Target, a Rieske domain-containing protein from Pseudomonadota (possibly a single domain of it): MSDWTPIGNRDQVAPEWPLAATVGTLAIGVYEVDGALHAIEDICPHAQARLSEGFIEGCEVECPLHNAVFDVTSGKHLRGEPCRDVKTFAVRVVDGRVEVQAPG

Starting design, a 63-residue minibinder: QQQQQQQQRRIRKIRKQLLRRFGLTDLSDKDALILYEVMKQTRPAFTKEQTKEILKELKKLLQ

Predicted starting complex, target first:
């Protein structure tokens, strides 16, 4: 079981206002959808761009450099520029802090 | 020509994001791009509400 890493405070995440952090070598973005937090890779698989800096509507994020769209709740590529899905990570809130569980 | 269409689509998306998140309207293309870049640079140091205030004040200065 990997350890939980605190990456920020709960008030740094809101609907369509993600929190980005680096855990080890992994760039991770945390999104709030319908009151729940979801964590996905922050580097777009197609280009060296951060998904958390992209265009967000509901559960969908669009890469700021290309038009690849991902579902932040599942990591699935939905449409636009073809690329792989992004990985998801466990996320929780403990004592007002957002924590993610990344491998290793 | 497709590059121009993609740039205009990007600017429309930026305007939509600024409107939805912060209620910012009546922005030139140049001002929208500036405000969006500033918005990205406020993370993670500033909350959404703090960023909203920063962008509203900056809009006054740009106009």
């Amino acid at each position: 079981m990997s350890d939980w890493t605190p990456i920020g405070n709960r008030d740094q995440v809101a609907p369509e206002w993600p929190l980005a952090a680096t855990v080890g070598t992994l760039a991770i973005g945390v999104y709030e959808v319908d009151g729940a937090l979801h964590a996905i890779e922050d580097i777009c698989p197609h280009a060296q761009a951060r998904l958390s800096e992209g265009f967000i509507e509901g559960c969908e994020v669009e890469c700021p450099l290309h038009n690849a769209v991902f579902d932040v709740t599942s990591g699935k590529h939905l449409r636009g520029e073809p690329c792989r899905d992004v990985k998801t990570f466990a996320v929780r809130v403990v004592d007002g802090r957002v924590e993610v569980q990344a491998p290793g | 020509q497709q590059q121009q269409q993609q740039q205009q689509r990007r600017i429309r998306k930026i305007r939509k994001q600024l409107l939805r998140r912060f209620g910012l309207t009546d922005l030139s293309d140049k001002d929208a791009l500036i405000l969006y870049e500033v918005m990205k640079q406020t993370r993670p140091a500033f909350t959404k509400e703090q960023t909203k205030e920063i962008l509203k004040e900056l809009k006054k200065l740009l106009q």

The site on the target includes a strand carrying Phe55, Ile56 and Glu57, the adjoining Ser52, Glu53 and Gly54, a loop bearing Glu16, Trp17 and Pro18, and the stretch from Glu62 to Asn67. The binder faces it with three helices.

All outcomes here are predicted from computed structures of the complex, and nothing is measured. Every change is made in the binder, and each mutant is built on and compared with the reference, the best design so far.

In helix 1, binder Arg21 hydrogen-bonds to the backbone of target Glu16, while binder Phe22 and Thr51 (helix 3) rest against target Trp17. What does R21S+F22G+T51L do?

Prediction: The mutant binds more weakly in the model and has no reliable pose. Glycine removes a ring from beside the tryptophan and may loosen the helix, though any of the changes could be responsible.

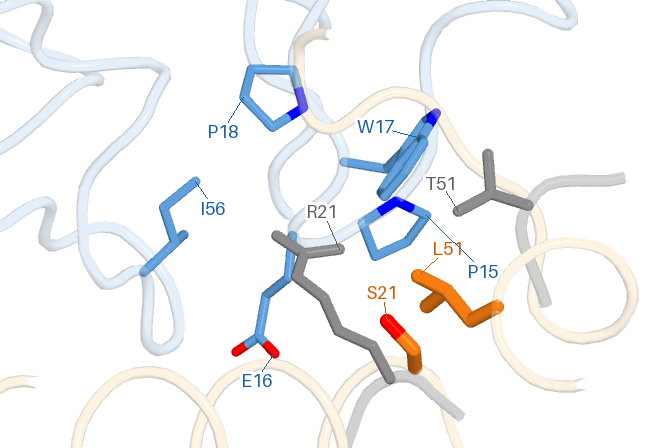
R21S and T51L overlaid on the reference pose near target Glu16, Trp17 and Pro18, with old side chains gray, new ones orange and target residues blue. Each close-up shows one of several predicted models, with close polar atoms joined by dashes; the text follows the consensus of the predictions, so the two can differ.

Binder Ile14, in helix 1, touches target Phe55, Arg21 bonds to the target Glu16 backbone, and Lys59, in helix 3, has no steady partner. How does I14S+R21L+K59A fare?

Prediction: Predicted binding is stronger, and this becomes the reference. Binder Leu21 lies against target Glu16 and Trp17, while binder Ser14 only grazes target Phe55 and binder Gln17 loses touch with it. Ala59 stays clear. Nonpolar contact with the tryptophan plausibly supplies the gain, but that change is not tested alone.

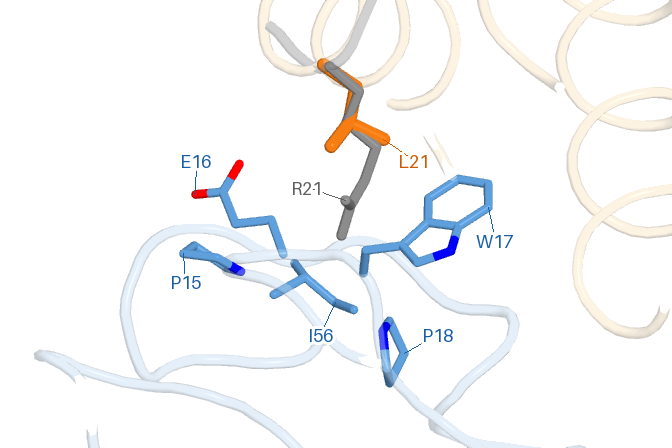
R21L beside target Glu16, Trp17 and Pro18.

Binder Phe46, in a loop, just brushes target Trp17. What follows from F46L?

Prediction: The change is predicted to be harmless but no help, so the reference stays. Leucine is equally peripheral, suggesting that the ring contributes little.

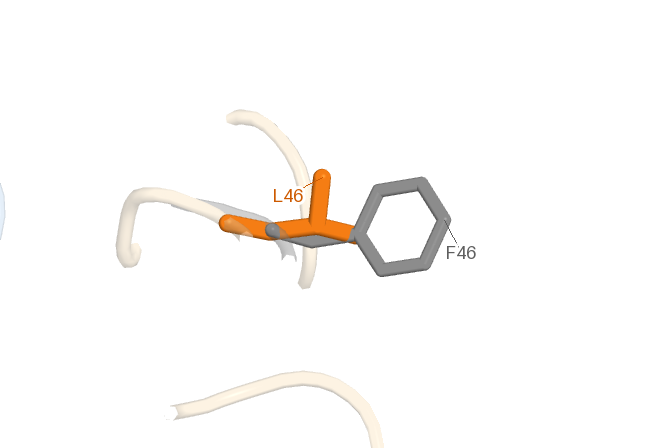
F46L, with no target residue close enough to draw.

In helix 1, binder Arg10 hydrogen-bonds to the backbone of target Pro64, and binder Gln17 touches target Ile56 and bonds to its backbone. Binder Phe46 skims target Trp17. What about R10I+Q17K+F46W?

Prediction: The set is predicted to be harmful and is dropped. Binder Ile10 reaches target Phe55, Trp46 remains marginal, and Lys17 bonds to the target Gly54 backbone instead of Ile56. Glutamine can both donate and accept hydrogen bonds, whereas lysine only donates, which may suit this strand less well.

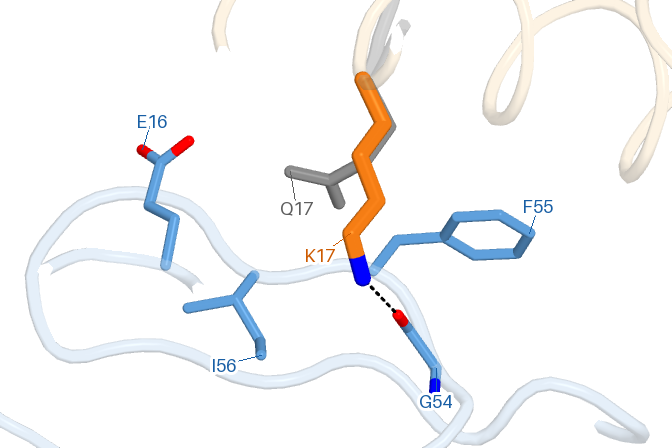
Q17K with target Glu16, Gly54, Phe55 and Ile56.

Binder Gln17 holds target Ile56. In helix 2, binder Met39 touches target Trp17, and binder Arg43 lies against target Trp17 and Pro18 while bonding to the Ser52 backbone. How does Q17H+M39I+R43Q compare?

Prediction: Far weaker binding is predicted, with no dependable placement. Glutamine lacks arginine's reach and its flat, charged tip, a good partner for aromatic rings, but the three effects cannot be separated.

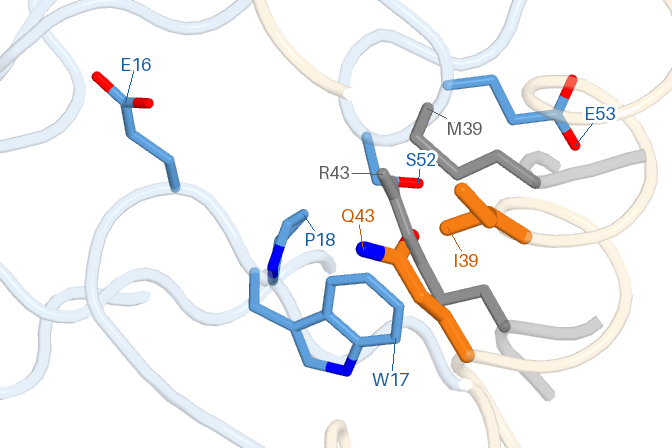
R43Q and M39I near target Trp17, Pro18, Ser52 and Glu53.

Binder Tyr36, in helix 2, meets target Phe55 and hydrogen-bonds to the backbone at Glu53 and Gly54. What is the effect of Y36T?

Prediction: This change alone is predicted to destabilize the complex greatly, leaving the pose uncertain. Threonine keeps a hydroxyl but is probably too short to reach that backbone, and it has no ring to offer target Phe55.

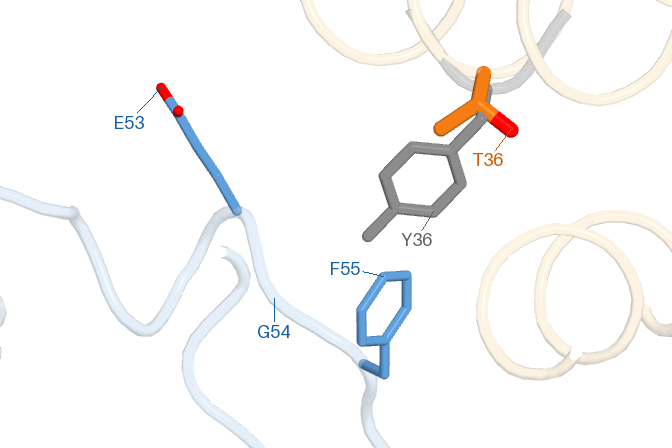
Y36T overlaid on the reference pose by target Glu53, Gly54 and Phe55.

Binder Arg20, in helix 1, forms salt bridges with target Glu16 and Glu57. Binder Gln17 contacts target Ile56, and binder Arg43 contacts target Trp17, Pro18 and Ser52. What happens with Q17M+R20Y+R43H?

Prediction: The mutant is predicted to bind much more weakly and finds no trustworthy pose. Methionine cannot replace the amide's hydrogen bond, and tyrosine cannot form salt bridges, so several losses probably add up.

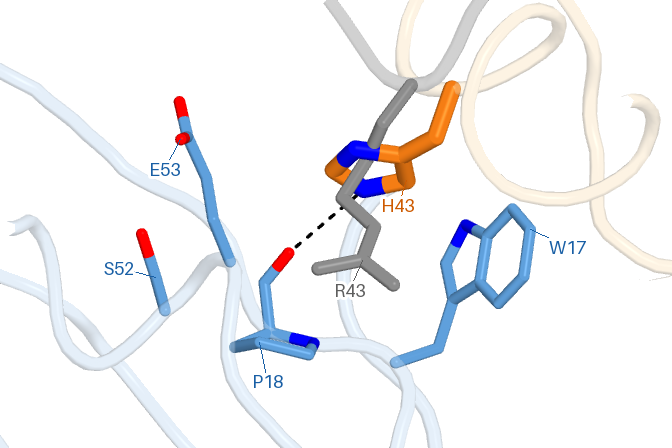
R43H with target Trp17, Pro18, Ser52 and Glu53.

Binder Leu21, Arg43 and Lys48 (helix 3) all lie against target Trp17. Where does L21P+R43V+K48R lead?

Prediction: It is predicted to be very harmful, and the binder's position is unresolved. Proline tends to break helices and valine is much shorter than arginine, so the mild lysine-to-arginine swap cannot be judged.

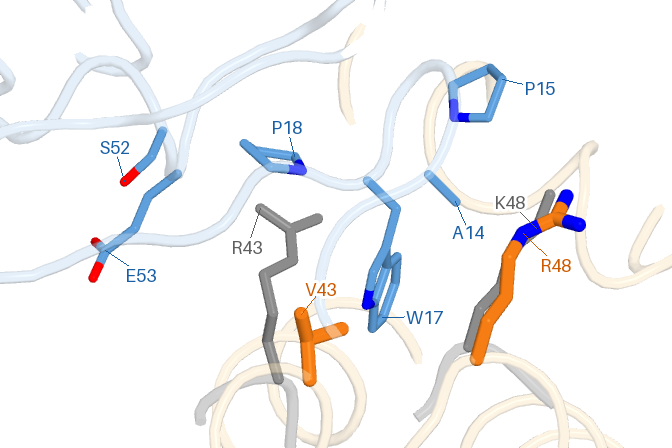
R43V and K48R overlaid on the reference pose near target Pro15, Trp17, Pro18 and Ser52.

Binder Thr47, in the loop before helix 3, makes only glancing contact with target Trp17. What does T47I do?

Prediction: Predicted binding is far weaker, with no credible pose. The contacts do not explain this. A threonine just before a helix often caps it with its hydroxyl, which isoleucine cannot do.

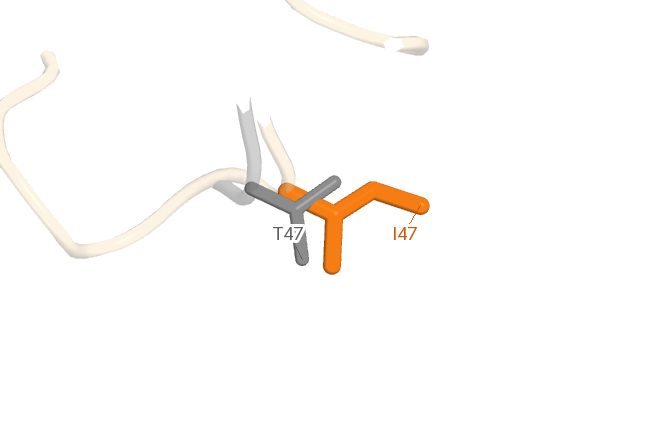
T47I overlaid on the reference pose, with no target residue close enough to draw.

Binder Lys40, in helix 2, leans on target Glu53. How does K40H fare?

Prediction: Predicted binding is about the same, and the reference is kept. Histidine preserves the contact and adds a hydrogen bond to the target Glu53 backbone, so a full positive charge seems unnecessary here.

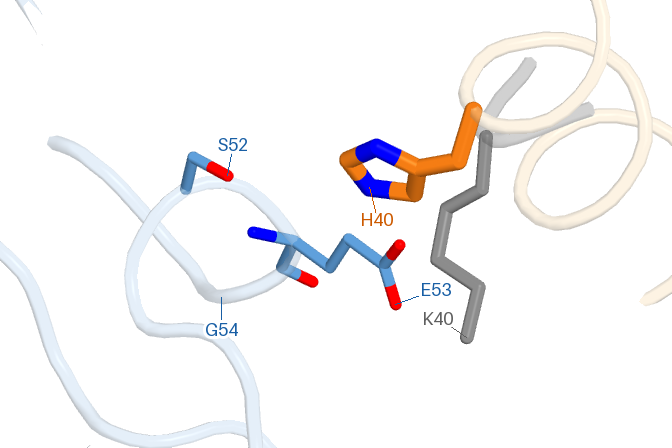
K40H beside target Ser52, Glu53 and Gly54.

Binder Tyr36 engages target Glu53 to Phe55, binder Arg43 engages target Trp17, Pro18 and Ser52, and binder Thr47 grazes target Trp17. What comes of Y36V+R43N+T47R?

Prediction: Severe destabilization is predicted, without a settled pose. This agrees with the single changes at binder positions 36 and 47, and so says little about Arg43 itself.

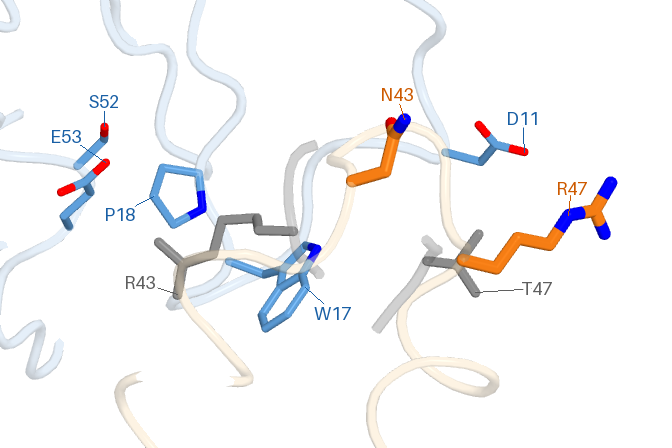
R43N and T47R overlaid on the reference pose near target Asp11, Trp17, Pro18 and Ser52.

Binder Lys13, in helix 1, rests on target Phe55 and pairs with target Glu62, while binder Leu21 and Met39 flank target Trp17. How does K13R+L21M+M39F compare?

Prediction: The mutant is predicted to bind more weakly, and its placement is doubtful. Each change preserves charge or nonpolar character, so shape may be the problem, though no contacts are available to show where.

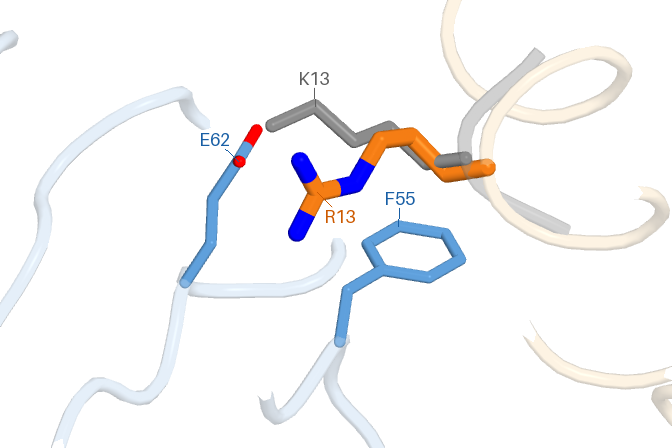
K13R with target Phe55 and Glu62.

Binder Arg10 hydrogen-bonds to the backbone of target Pro64. What is the effect of R10F?

Prediction: The change is predicted to be helpful and is carried forward. Binder Phe10 settles against target Phe55, binder Gln17 regains contact with that ring, and binder Arg9 now touches target Asn67. Aromatic packing seems worth more than the lost bond. Isoleucine reached the same ring earlier, but its companion changes obscured its effect.

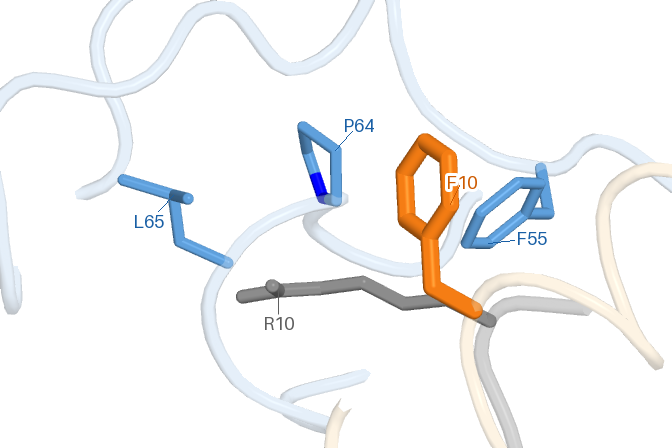
R10F with target Phe55, Pro64 and Leu65.

Binder Gln6, in helix 1, brushes target Leu65, binder Gln17 contacts target Phe55 and Ile56, and binder Lys48 touches target Trp17. What about Q6W+Q17I+K48F?

Prediction: Much weaker binding is predicted. Binder Trp6 stays marginal and Phe48 still meets target Trp17, but Ile17 hardly reaches the strand, and binder Leu21 loses target Glu16. Losing the glutamine's bond to the target Ile56 backbone is a likely contributor.

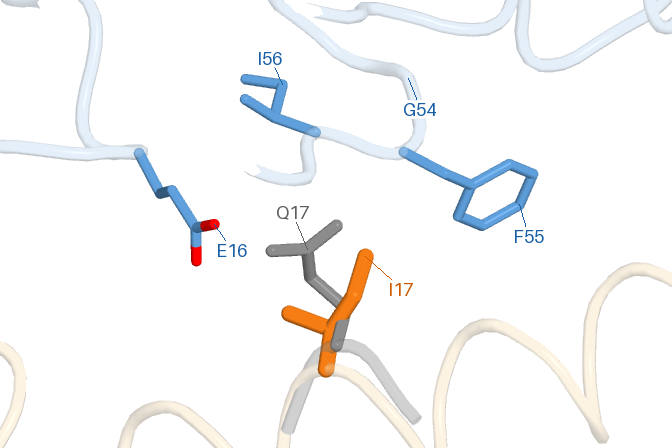
Q17I near target Glu16, Gly54, Phe55 and Ile56.

Binder Gln17 bonds to target Ile56, binder Lys48 lies along target Trp17, and Asp26, in a binder loop, has no steady contact. What happens with Q17M+D26G+K48L?

Prediction: The combination is predicted to be strongly harmful, with no convincing pose. Again binder position 17 loses its amide, a suggestive pattern, although it never changes alone.

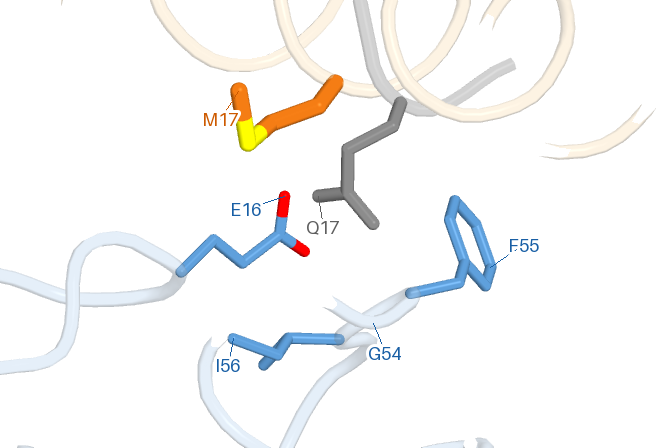
Q17M near target Glu16, Gly54, Phe55 and Ile56.

Binder Arg9, in helix 1, pairs with target Glu62 and touches Asn67, while binder Phe10 and Tyr36 both meet target Phe55. How does R9M+F10M+Y36L fare?

Prediction: The complex is predicted to be far less stable, and no firm pose emerges. The replacements are nonpolar but offer no charge, ring or hydroxyl, so greasiness alone appears insufficient.

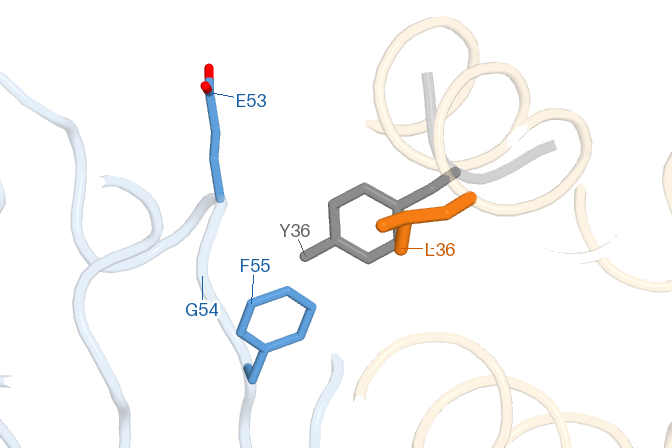
Y36L with target Glu53, Gly54 and Phe55.

Binder Gln2, early in helix 1, has no steady partner, binder Arg20 bridges target Glu16 and Glu57, and binder Met39 touches target Trp17. What does Q2T+R20K+M39Y do?

Prediction: Predicted binding is weaker, so the reference stands. Binder Thr2 stays clear and Tyr39 keeps the tryptophan contact. Binder Lys20 retains target Glu16 and bonds to the Ile56 backbone, but loses Glu57. Binder Lys16 also loses its salt bridge to target Glu57, Gln17 its backbone bond, and Leu21 its contact with target Glu16. Arginine's broader tip may hold this network together, though the tyrosine could also disturb it.

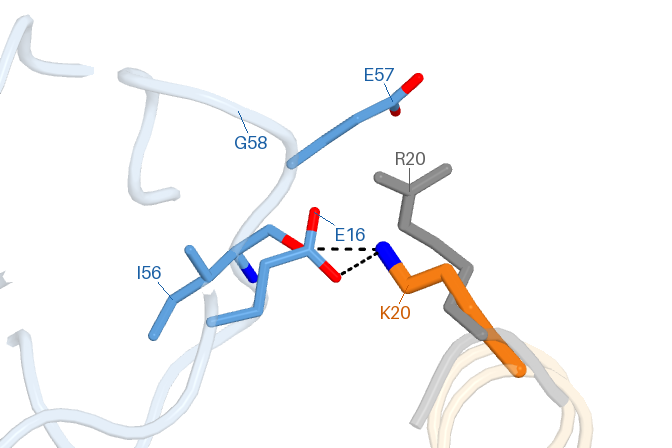
R20K with target Glu16, Ile56, Glu57 and Gly58.

In helix 2, binder Thr42 has no steady contact and Pro44 skims target Gln12, while binder Thr51 touches target Trp17. Where does T42A+P44R+T51V lead?

Prediction: The mutant is predicted to bind more tightly and becomes the reference. Binder Val51 stays against target Trp17, and neither Ala42 nor Arg44 makes steady contact. Binder Arg9 gives up target Asn67 and gains a bond to the Cys63 backbone, while binder Arg43 switches its backbone bond from target Ser52 to Pro18. Valine offers a nonpolar surface of threonine's size, and the other changes may favor the helix, but the credit cannot be divided.

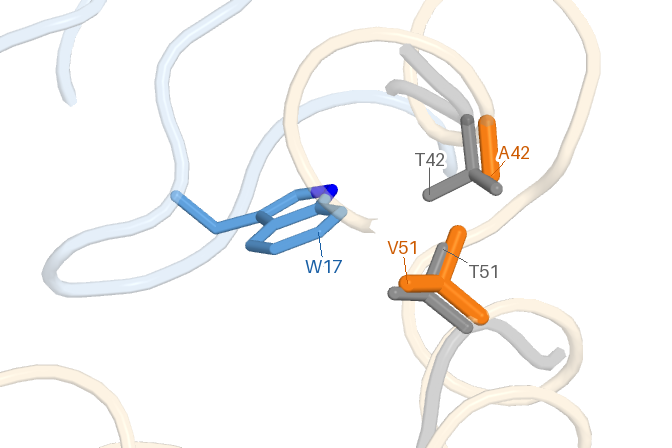
T51V and T42A with target Trp17.

Binder Leu55, in helix 3, has no steady target contact. What follows from L55M?

Prediction: It is predicted to be neutral and is not kept. Methionine also stays off the target. Elsewhere, binder Arg9 regains target Asn67, binder Gln17 bonds to target Glu16, and binder Arg43 returns from target Pro18 to Ser52, suggesting that such shifts matter little.

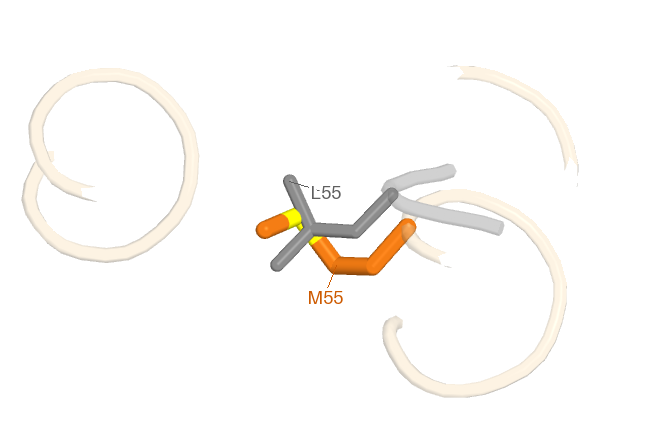
L55M, with no target residue close enough to draw.

The best design overall carries R10F+I14S+R21L+T42A+P44R+T51V+K59A. It has a confidently modeled interface and is predicted to bind far more tightly than the start.

Final design: QQQQQQQQRFIRKSRKQLLRLFGLTDLSDKDALILYEVMKQARRAFTKEQVKEILKELAKLLQ

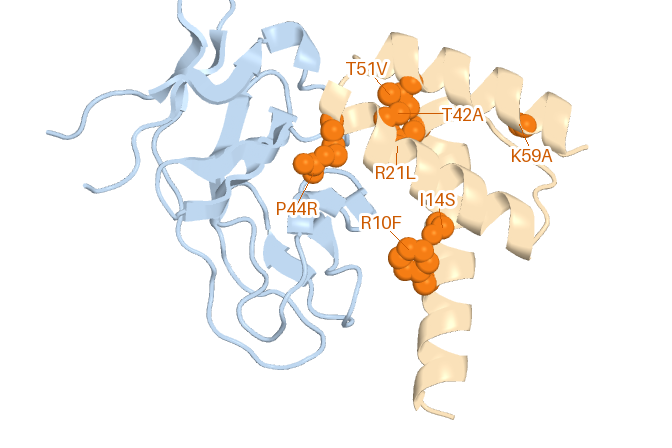
The whole final complex, with the target pale blue, the binder pale orange and side chains that differ from the start as orange spheres.

The predictions favor a binder that covers two aromatic residues on the target. Target Phe55 is met by binder Phe10, Lys13 and Tyr36, and single changes support a ring at both 10 and 36, the latter with a hydroxyl able to reach the target backbone. Target Trp17 is surrounded by nonpolar binder Leu21, Phe22, Met39 and Val51 and the long side chains of Arg43 and Lys48, although evidence for these comes from combined changes.

Around the rings, the models favor positive charges facing the target's acids: binder Arg9 and Lys13 for target Glu62, binder Lys16 and Arg20 for target Glu57, and Arg20 also for target Glu16. Binder position 17 appears to need glutamine's amide for the target Ile56 backbone. Binder positions 40, 46 and 55 tolerate the swaps tried. The predictions argue against shrinking binder Tyr36 or replacing Thr47 and, less directly, against giving up Gln17, Arg20 or Arg43, or putting glycine or proline into the helix beside target Trp17.